Design review of a minibinder against a C-type lectin domain-containing protein

A loop phenylalanine is the landmark of this site on the target, a C-type lectin domain-containing protein. The surface around it is rich in arginine, and the site extends to helices near both ends of the target chain. All structures and binding outcomes described here are computed, and none is measured.

Target sequence: MRAIYLLLLGVVAVNAQRRLALPDPRSCANRVRHSTYRDGRGVVHSYFFSWEHLPTRNLEVDWLDARNICRRHCMDAVSLETPQENEFVKQRLARGNVRYIWTSGRKCNFNGCDRPDLQPQNINGWFWSGSGAKIGPTTQRNSGDWSNTGGYGQPQPDNREAAQGNDESCLSILNNFYNDGIKWHDVACHHVKPFVCEDSDELLNFVASRNPGIRL

Starting binder: MDKIVDEFLKKLREDIAKYNLTLKQTFLKILDFYDENEDKLSKESREFLKELMDLLVAAIQGKIDEEYIYLRIHEISEKFGVNPADIFELFMN

Predicted structure:
């Protein structure tokens, strides 16, 4: 075992991916939380809605920037793991009359994702980046909240922009954008949108461990 | 999970924060601990440490994206019933 590992350390590849943000302890302590939701297991979820906060009210950013803004505050882009949490977020979006938002939903199409269990990626490769939870196979239409029609009458995710050179690997909620209700869509990650953050226990615990006495 | 693994990882996280250990240094410390204690470790603890070492090596090699490292941290944490924040610190610079 040791000899194999030492041989592997001699092999290095170049990786140029944009970085995920580290949390900032001061930003974590001062983070804005607009609302809470207690799920069926008694777990409390705390949320930030970028359009409800005056400094970010008109801010629209790409998917990774949205995620990183959340992460700097010990949050992550929202993970919609249950129908109840999904409805809670959708009702807030509807009340705000917001056109679309970023979530943490992501297709595993980056380095490391060449695993057999994730193939084909459009079906089996979706997950919540914030919690790490798998999103069920997209052909199981009773799971999740994918639009059945999108803009072209096709069940989402349809990777529609791929024919134009844009891989649709990020999950957005669109608010009746195609007369299809408030639903999940796959969209190109470079599009700019408002966003929803949710407290990240992982990042909160990390900051707490490094900063004794901090109030989070 | 064996108590000696929890104690080792707690000390390692403290050393990472205090001395700014590289991923390679973190990996080598885990490998040394594994080699020194293999016969005392449960099967579960041995499997857990091997998954951490495999992920660290892949990260050191630059073969996987940072997004994938975070996905794997959650997968490993769920499989072994550990707090993902404790594993997350092993990969923080």
């Amino acid at each position: 075992m040791r000899a194999i590992y030492l041989l592997l350390l001699g092999v290095v590849a170049v990786n140029a991916q944009r970085r995920l943000a580290l949390p900032d302890p001061r930003s974590c302590a001062n983070r804005v939380r607009h609302s809470t939701y207690r799920d069926g297991r008694g777990v409390v979820h705390s949320y930030f809605f970028s359009w409800e906060h005056l400094p970010t009210r008109n801010l629209e950013v790409d998917w990774l920037d949205a995620r990183n803004i959340c992460r700097r505050h010990c949050m992550d882009a929202v993970s919609l793991e249950t129908p109840q949490e999904n409805e809670f977020v959708k009702q807030r979006l509807a009340r705000g009359n917001v056109r679309y938002i970023w979530t943490s939903g992501r297709k595993c199409n980056f380095n490391g994702c060449d695993r057999p269990d994730l193939q084909p990626q459009n079906i089996n490769g979706w997950f919540w980046s914030g919690s790490g939870a798998k999103i069920g196979p997209t052909t199981q239409r009773n799971s999740g909240d994918w639009s059945n029609t999108g803009g072209y009458g096709q069940p989402q995710p349809d990777n529609r922009e791929a024919a134009q050179g844009n891989d649709e690997s990020c999950l957005s909620i669109l608010n009746n954008f195609y007369n299809d209700g408030i639903k999940w869509h796959d969209v190109a990650c470079h599009h700019v949108k408002p966003f929803v953050c949710e407290d990240s226990d992982e990042l909160l615990n990390f900051v707490a461990s490094r900063n004794p006495g901090i109030r989070l | 999970m064996d108590k000696i693994v929890d104690e080792f990882l707690k000390k390692l996280r403290e050393d990472i924060a205090k001395y700014n250990l590289t991923l390679k240094q973190t990996f080598l410390k885990i490998l040394d601990f594994y080699d020194e204690n293999e016969d005392k470790l449960s099967k579960e603890s041995r499997e857990f440490l091997k998954e951490l070492m495999d992920l660290l090596v892949a990260a050191i090699q630059g073969k996987i994206d940072e997004e994938y490292i975070y996905l794997r941290i959650h997968e490993i944490s769920e499989k072994f019933g550990v707090n993902p924040a404790d594993i997350f610190e092993l990969f923080m610079n």

At the start, binder helix 4 and the loop before it lie against that landmark, target Phe110. Binder helices 2 and 3 hold the target's N-terminal helix around Tyr5 and Leu9, while helix 5 meets target Glu202 and Phe206. Each round mutates the template, meaning the best design so far, and is judged against it.

Round 1 tests D54E+Y70E. Binder Asp54 hydrogen-bonds to target Tyr5, and binder Tyr70 rests against target Leu20 and hydrogen-bonds to Arg71. Grafting the pair onto the template leaves its predicted grip about the same, so neither is kept. Glu54 only grazes Tyr5. Glu70 forms salt bridges with target Arg67 and Arg71 but sits near the target's acidic Asp76 and Glu202, which may offset the attraction.

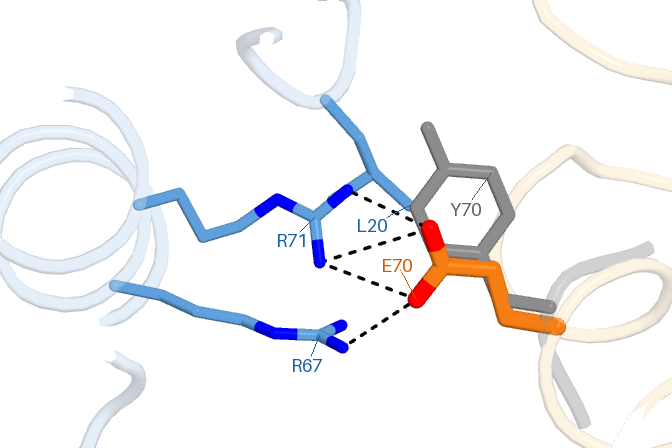
Y70E is shown with the old side chain in gray, the new one in orange and target Leu20, Arg67 and Arg71 in blue. Here and below, any dashes link polar atoms that lie close in one sampled model; only those that persist from model to model count as bonds in the text.

Round 2 tests I60V+E67Q. Binder Ile60 touches target Leu9, while binder Glu67 lies against target Trp63 and Phe110 and pairs with Arg67 and Arg106. In the model, these mutations seem unfavorable to binding, and they are dropped. Val60 still reaches Leu9, and Gln67 keeps the aromatic contacts but trades the salt bridges for a hydrogen bond to target Arg67. The lost charge is a plausible cause, though the smaller valine may contribute.

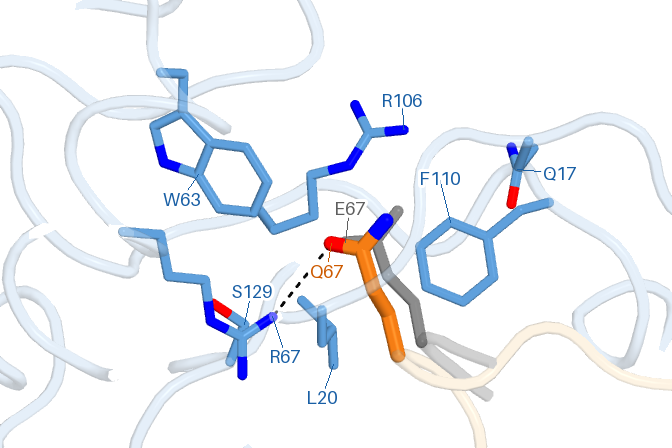
E67Q is shown among target Trp63, Arg67, Arg106 and Phe110.

Round 3 combines I64Y+H74L. The backbone of binder Ile64 hydrogen-bonds to target Asn15, and binder His74 sits on target Ser131 and Gly132, bonding to the Ser131 backbone and to Glu202. Per the model, the pair probably lowers affinity sharply, and the template stands. The variant cannot be placed reliably on the target, so there are no contacts to explain the loss.

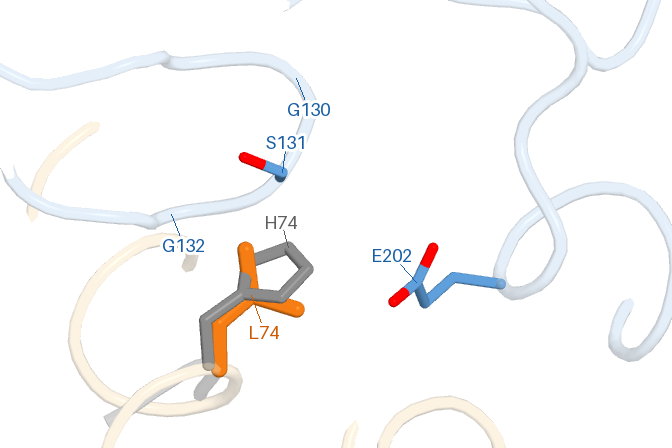
H74L is shown beside target Gly130, Ser131, Gly132 and Glu202.

Round 4, D54Y+E75M, replaces binder Asp54, the partner of target Tyr5, and binder Glu75, which forms a salt bridge with target Arg115. Adding both greatly loosens the predicted grip, and they are discarded. Tyr54 finds no lasting contact, Met75 merely brushes target Arg115 and Leu118, and binder Gln61 loses target Val11 and Ala13. Removing the salt bridge may be costly, but so may the bulk of the tyrosine.

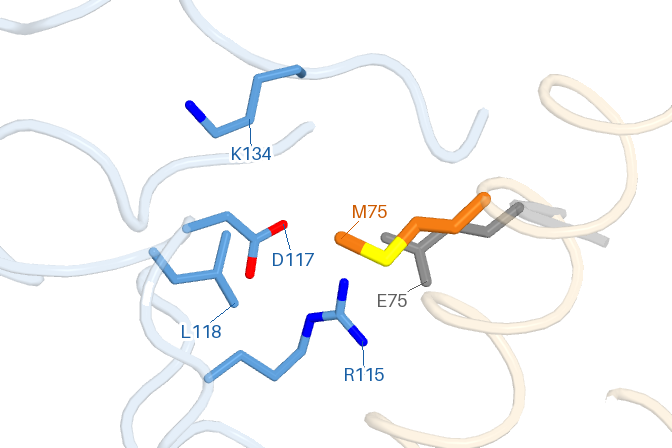
E75M is shown with target Arg115, Asp117, Leu118 and Lys134.

Round 5 tests K24E+Y70I. Binder Lys24 leans on target Leu9, and binder Tyr70 on target Leu20 and Arg71. The pair seems inconsequential for modelled binding and is not adopted. Glu24 only skims Leu9, and Ile70 makes faint contact with target Leu20, Arg67 and Ser129. The tyrosine's hydrogen bond therefore looks dispensable.

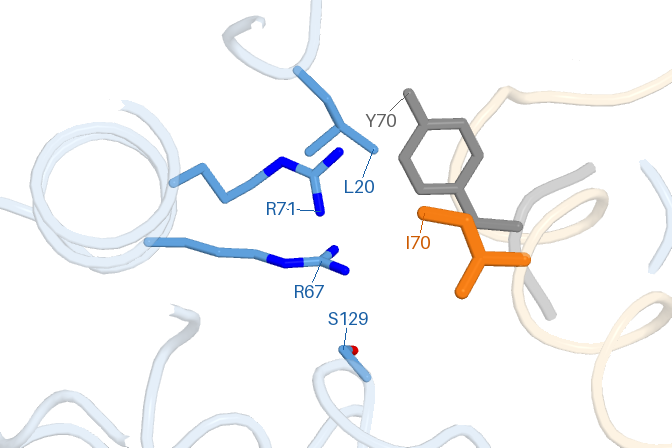
Y70I is shown with target Leu20, Arg67, Arg71 and Ser129.

Round 6 brings E66S+F88A. Binder Glu66 pairs with target Arg19 and hydrogen-bonds to Gln17 and the Leu20 backbone, while binder Phe88 covers target Glu202, Leu203 and Phe206. The model indicates that affinity probably falls steeply, so both are rejected. Ser66 retains only Leu20 and Ala88 only Glu202. Losing either the polar network or the aromatic packing could account for the drop.

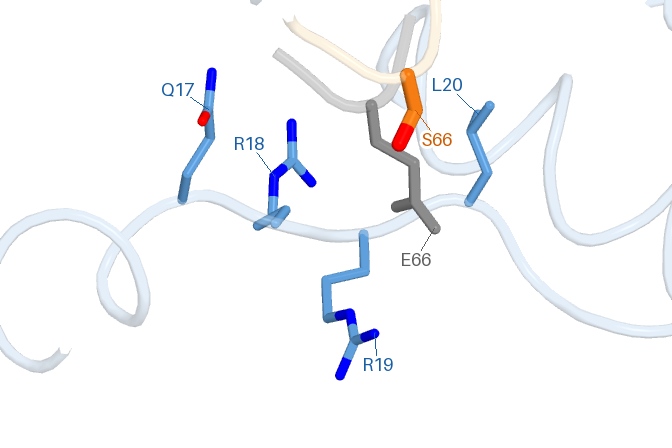
E66S is shown along target Gln17, Arg18, Arg19 and Leu20.

Round 7 tests Y70I+M92F. Binder Tyr70 contacts target Leu20 and Arg71, and binder Met92 lies against target Leu22 and Phe206. Grafting these onto the template improves its predicted grip, and the variant becomes the new template. Ile70 rests on Leu20, Phe92 rests on Leu22, and binder Asn93 gains a hydrogen bond to target Arg210. Since Y70I brings no gain alongside K24E, a reseated binder tail may be responsible, but neither mutation is tested alone.

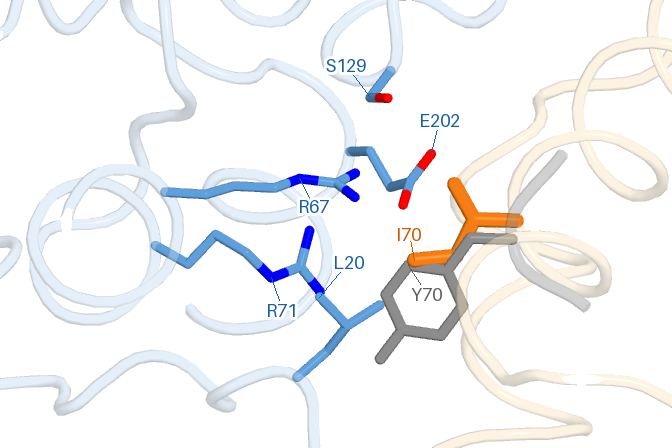
Y70I is shown with target Leu20, Arg67, Arg71, Ser129 and Glu202.

Round 8 tests D65T+E75T. Binder Asp65 lies against target Phe110 and hydrogen-bonds to Asn15 and Asn111, and binder Glu75 pairs with target Arg115. In the model, the combination seems strongly unfavorable to binding, and it is set aside. No dependable bound arrangement emerges. As in round 4, a large loss accompanies removal of Glu75, which suggests that its charge matters without proving it.

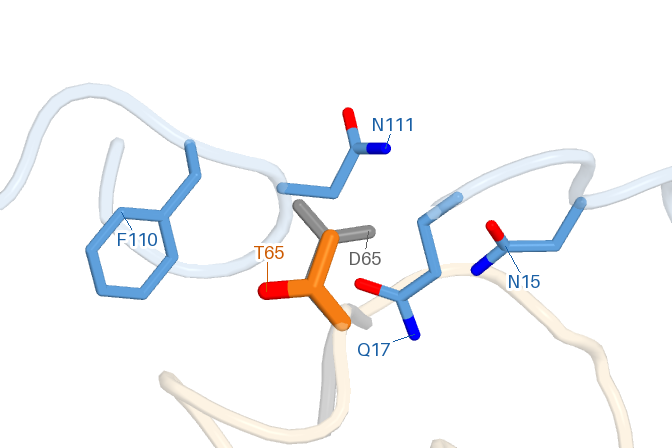
D65T is laid onto the earlier design's pose beside target Asn15, Gln17, Phe110 and Asn111.

Round 9 combines D54S+Q61W. Binder Asp54 bonds to target Tyr5, while binder Gln61 touches target Val11 and bonds to the backbones of Leu8 and Ala13. Per the model, affinity probably changes little, and the template stays. Ser54 hardly reaches Tyr5, whereas Trp61 keeps both bonds and adds packing against Leu8. Either the Tyr5 hydrogen bond is worth little or the tryptophan makes up for it.

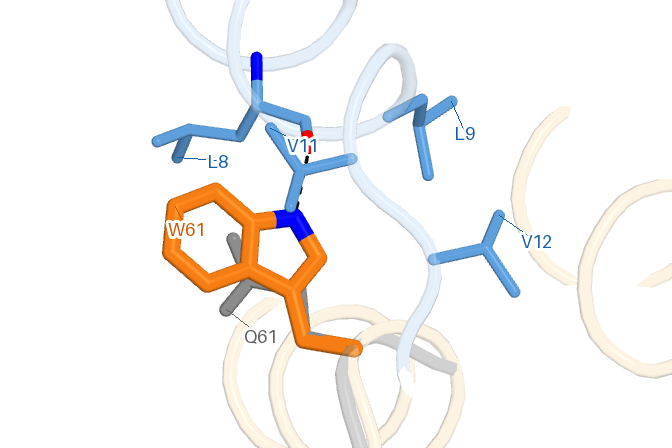
Q61W is shown with target Leu8, Leu9, Val11 and Val12.

Round 10, A17F+D65Q, alters binder Ala17, which touches target Arg210, and binder Asp65, the partner of target Asn15 and Asn111. The predicted grip is essentially unchanged, and neither is carried forward. Phe17 still meets Arg210. Gln65 loses much of the hydrogen bonding but holds target Gln17, Phe110 and the Asn111 backbone, so an acid appears unnecessary here.

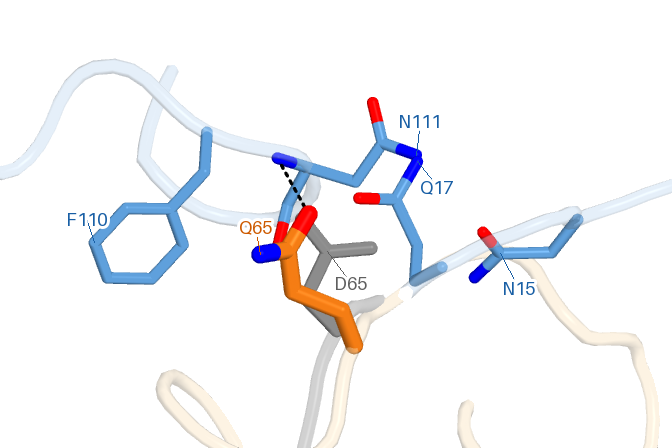
D65Q is shown with target Asn15, Gln17, Phe110 and Asn111.

Round 11 tests E67D+P84K. In this template, binder Glu67 touches target Leu20, Trp63 and Phe110 and pairs with Arg106, while binder Pro84 just grazes target Glu202. The pair seems favorable to modelled binding, and both mutations enter the template. Asp67 keeps Phe110 and forms a salt bridge with target Arg67. Lys84 forms one with Glu202 and hydrogen-bonds to the target's Ser131 backbone. Better charge pairing is the likely reason, although the credit cannot be divided.

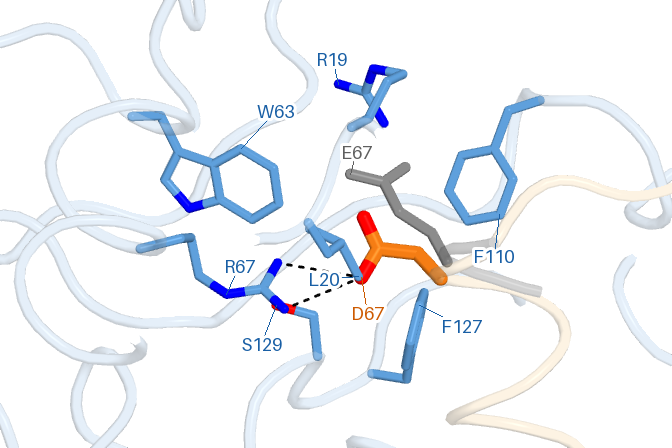
E67D is shown among target Arg19, Leu20, Trp63, Arg67 and Phe110.

Round 12 brings L31M+D32K. Binder Leu31 lies against target Arg2 and Tyr5, and binder Asp32 pairs with Arg2. Computed affinity probably stays level, so the template is retained. Met31 keeps the leucine's contacts, and Lys32 has no stable partner. Binder Asp35 also pairs with Arg2, which may make the lost salt bridge redundant.

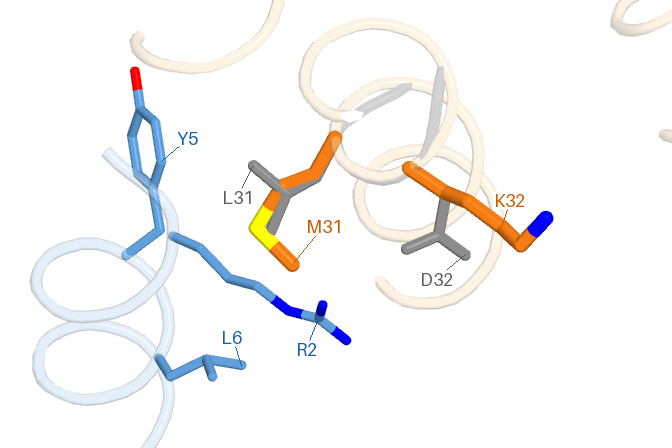
L31M+D32K is shown with target Arg2, Tyr5 and Leu6.

Round 13 tests Y34I+F88Y. Binder Tyr34 touches target Met1, and binder Phe88 covers target Glu202, Leu203 and Phe206. Grafting them in leaves the predicted grip much as it is, and they are not kept. Ile34 loses hold of the target, while Tyr88 keeps Glu202 and Leu203 and exchanges Phe206 for a hydrogen bond to target Arg71. Either ring apparently serves, and contact with Met1 looks minor.

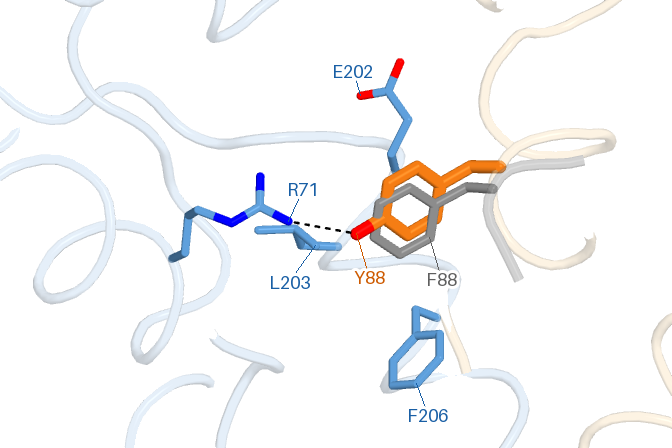
F88Y is shown with target Arg71, Glu202, Leu203 and Phe206.

Round 14 combines D35E+A85S. Binder Asp35 pairs with target Arg2, and binder Ala85 rests on target Asn205. The mutations seem to make little difference to predicted binding, and the template holds. Glu35 preserves its salt bridge and Ser85 adds a hydrogen bond to Asn205, but binder Lys84 loses its salt bridge to target Glu202. These changes may cancel.

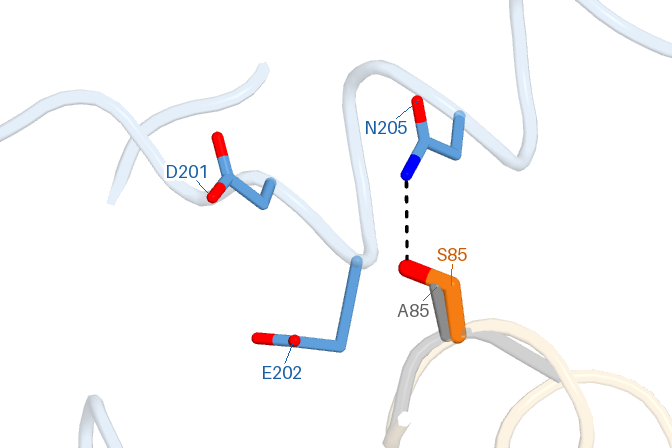
A85S is shown beside target Asp201, Glu202 and Asn205.

Round 15 tests I16G+I70E. Binder Ile16 brushes target Arg210, and binder Ile70 lightly touches a patch including target Leu20, Arg67 and Arg71. Per the model, the pair probably lowers affinity by a wide margin, and it is rejected. Gly16 makes no steady contact, while Glu70 pairs with both arginines of that patch, close to target Asp76. Because Glu70 is tolerated in round 1, glycine may be destabilizing binder helix 1, though the template differs and the cause is not isolated.

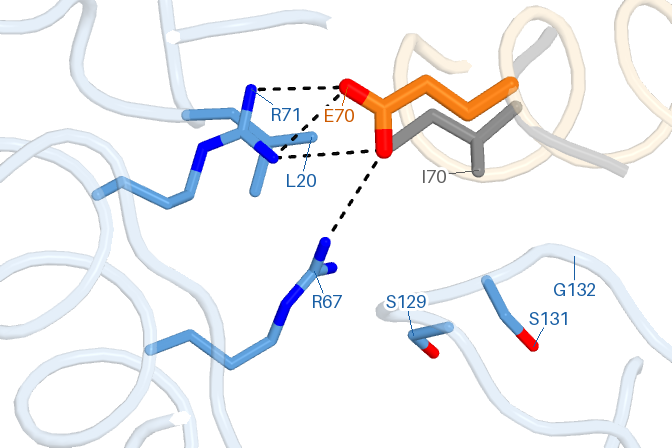
I70E is shown with target Leu20, Arg67, Arg71 and Ser131.

Round 16 tests H74N+F92M. Binder His74 now sits on target Gly132 and Ala133, and binder Phe92 only skims target Arg18, Leu22 and Phe206. The predicted grip remains about the same, and so the template stays. Asn74 bonds to the Gly132 backbone and Met92 settles on Phe206, while binder Asn93 loses its bonds to target Arg18 and Arg210. This cautions against crediting Phe92 alone for round 7.

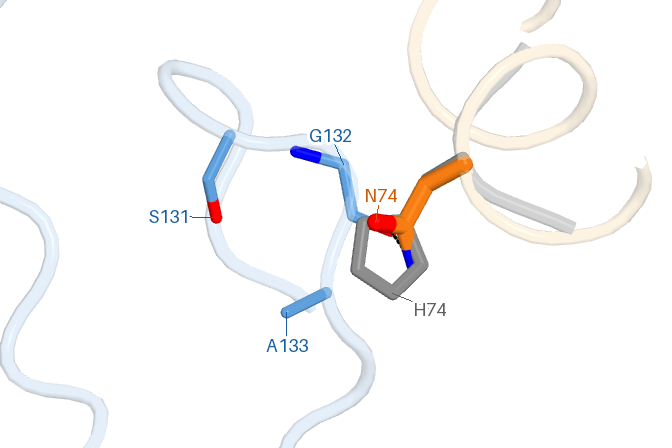
H74N is shown beside target Ser131, Gly132 and Ala133.

The best design overall is the round 11 template, which carries E67D+Y70I+P84K+M92F. It ranks far above the start in predicted binding, and its interface is modelled with confidence.

Final binder: MDKIVDEFLKKLREDIAKYNLTLKQTFLKILDFYDENEDKLSKESREFLKELMDLLVAAIQGKIDEDYIILRIHEISEKFGVNKADIFELFFN

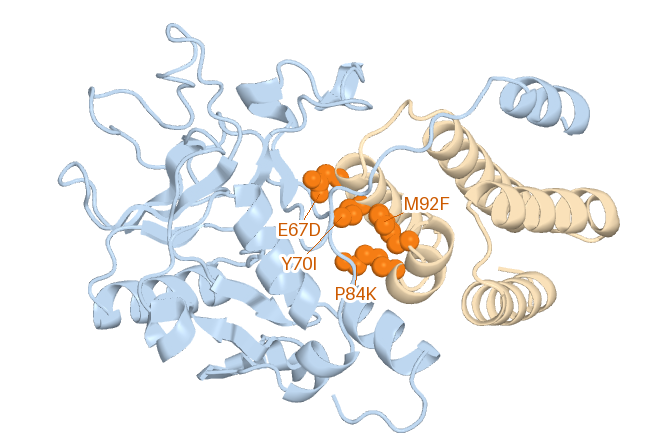
The final complex is shown with the target in pale blue, the binder in pale orange and side chains that differ from the start as orange spheres.

The predictions favor an acidic binder helix 4 facing the target's arginines, with the caveat that every mutation is tested in a pair. Binder position 67 appears to want an acid beside target Phe110 and Arg67, with aspartate in the best design. Binder Glu75 is worth keeping against target Arg115 and Lys134, as is binder Glu66 along target Arg18 to Leu20. On helix 5, the predictions favor lysine at 84 opposite target Glu202 and an aromatic ring at 88 over target Leu203. Binder Tyr68 on target Phe110, and binder Phe27 and Val57 on target Tyr5 and Leu9, supply further packing but are never varied.

The models allow more freedom at binder positions 31, 32, 34, 35 and 85, and accept histidine or asparagine at 74 and phenylalanine or methionine at 92. They argue against neutralizing binder positions 66, 67 or 75 and against shrinking 88. I16G, D54Y, I64Y, D65T and H74L also deserve caution, since each appears only in a pair with a large predicted loss. New salt bridges are not enough in themselves: glutamate at binder position 70 reaches the target's arginines but also approaches its acids, and neither variant carrying it improves predicted binding.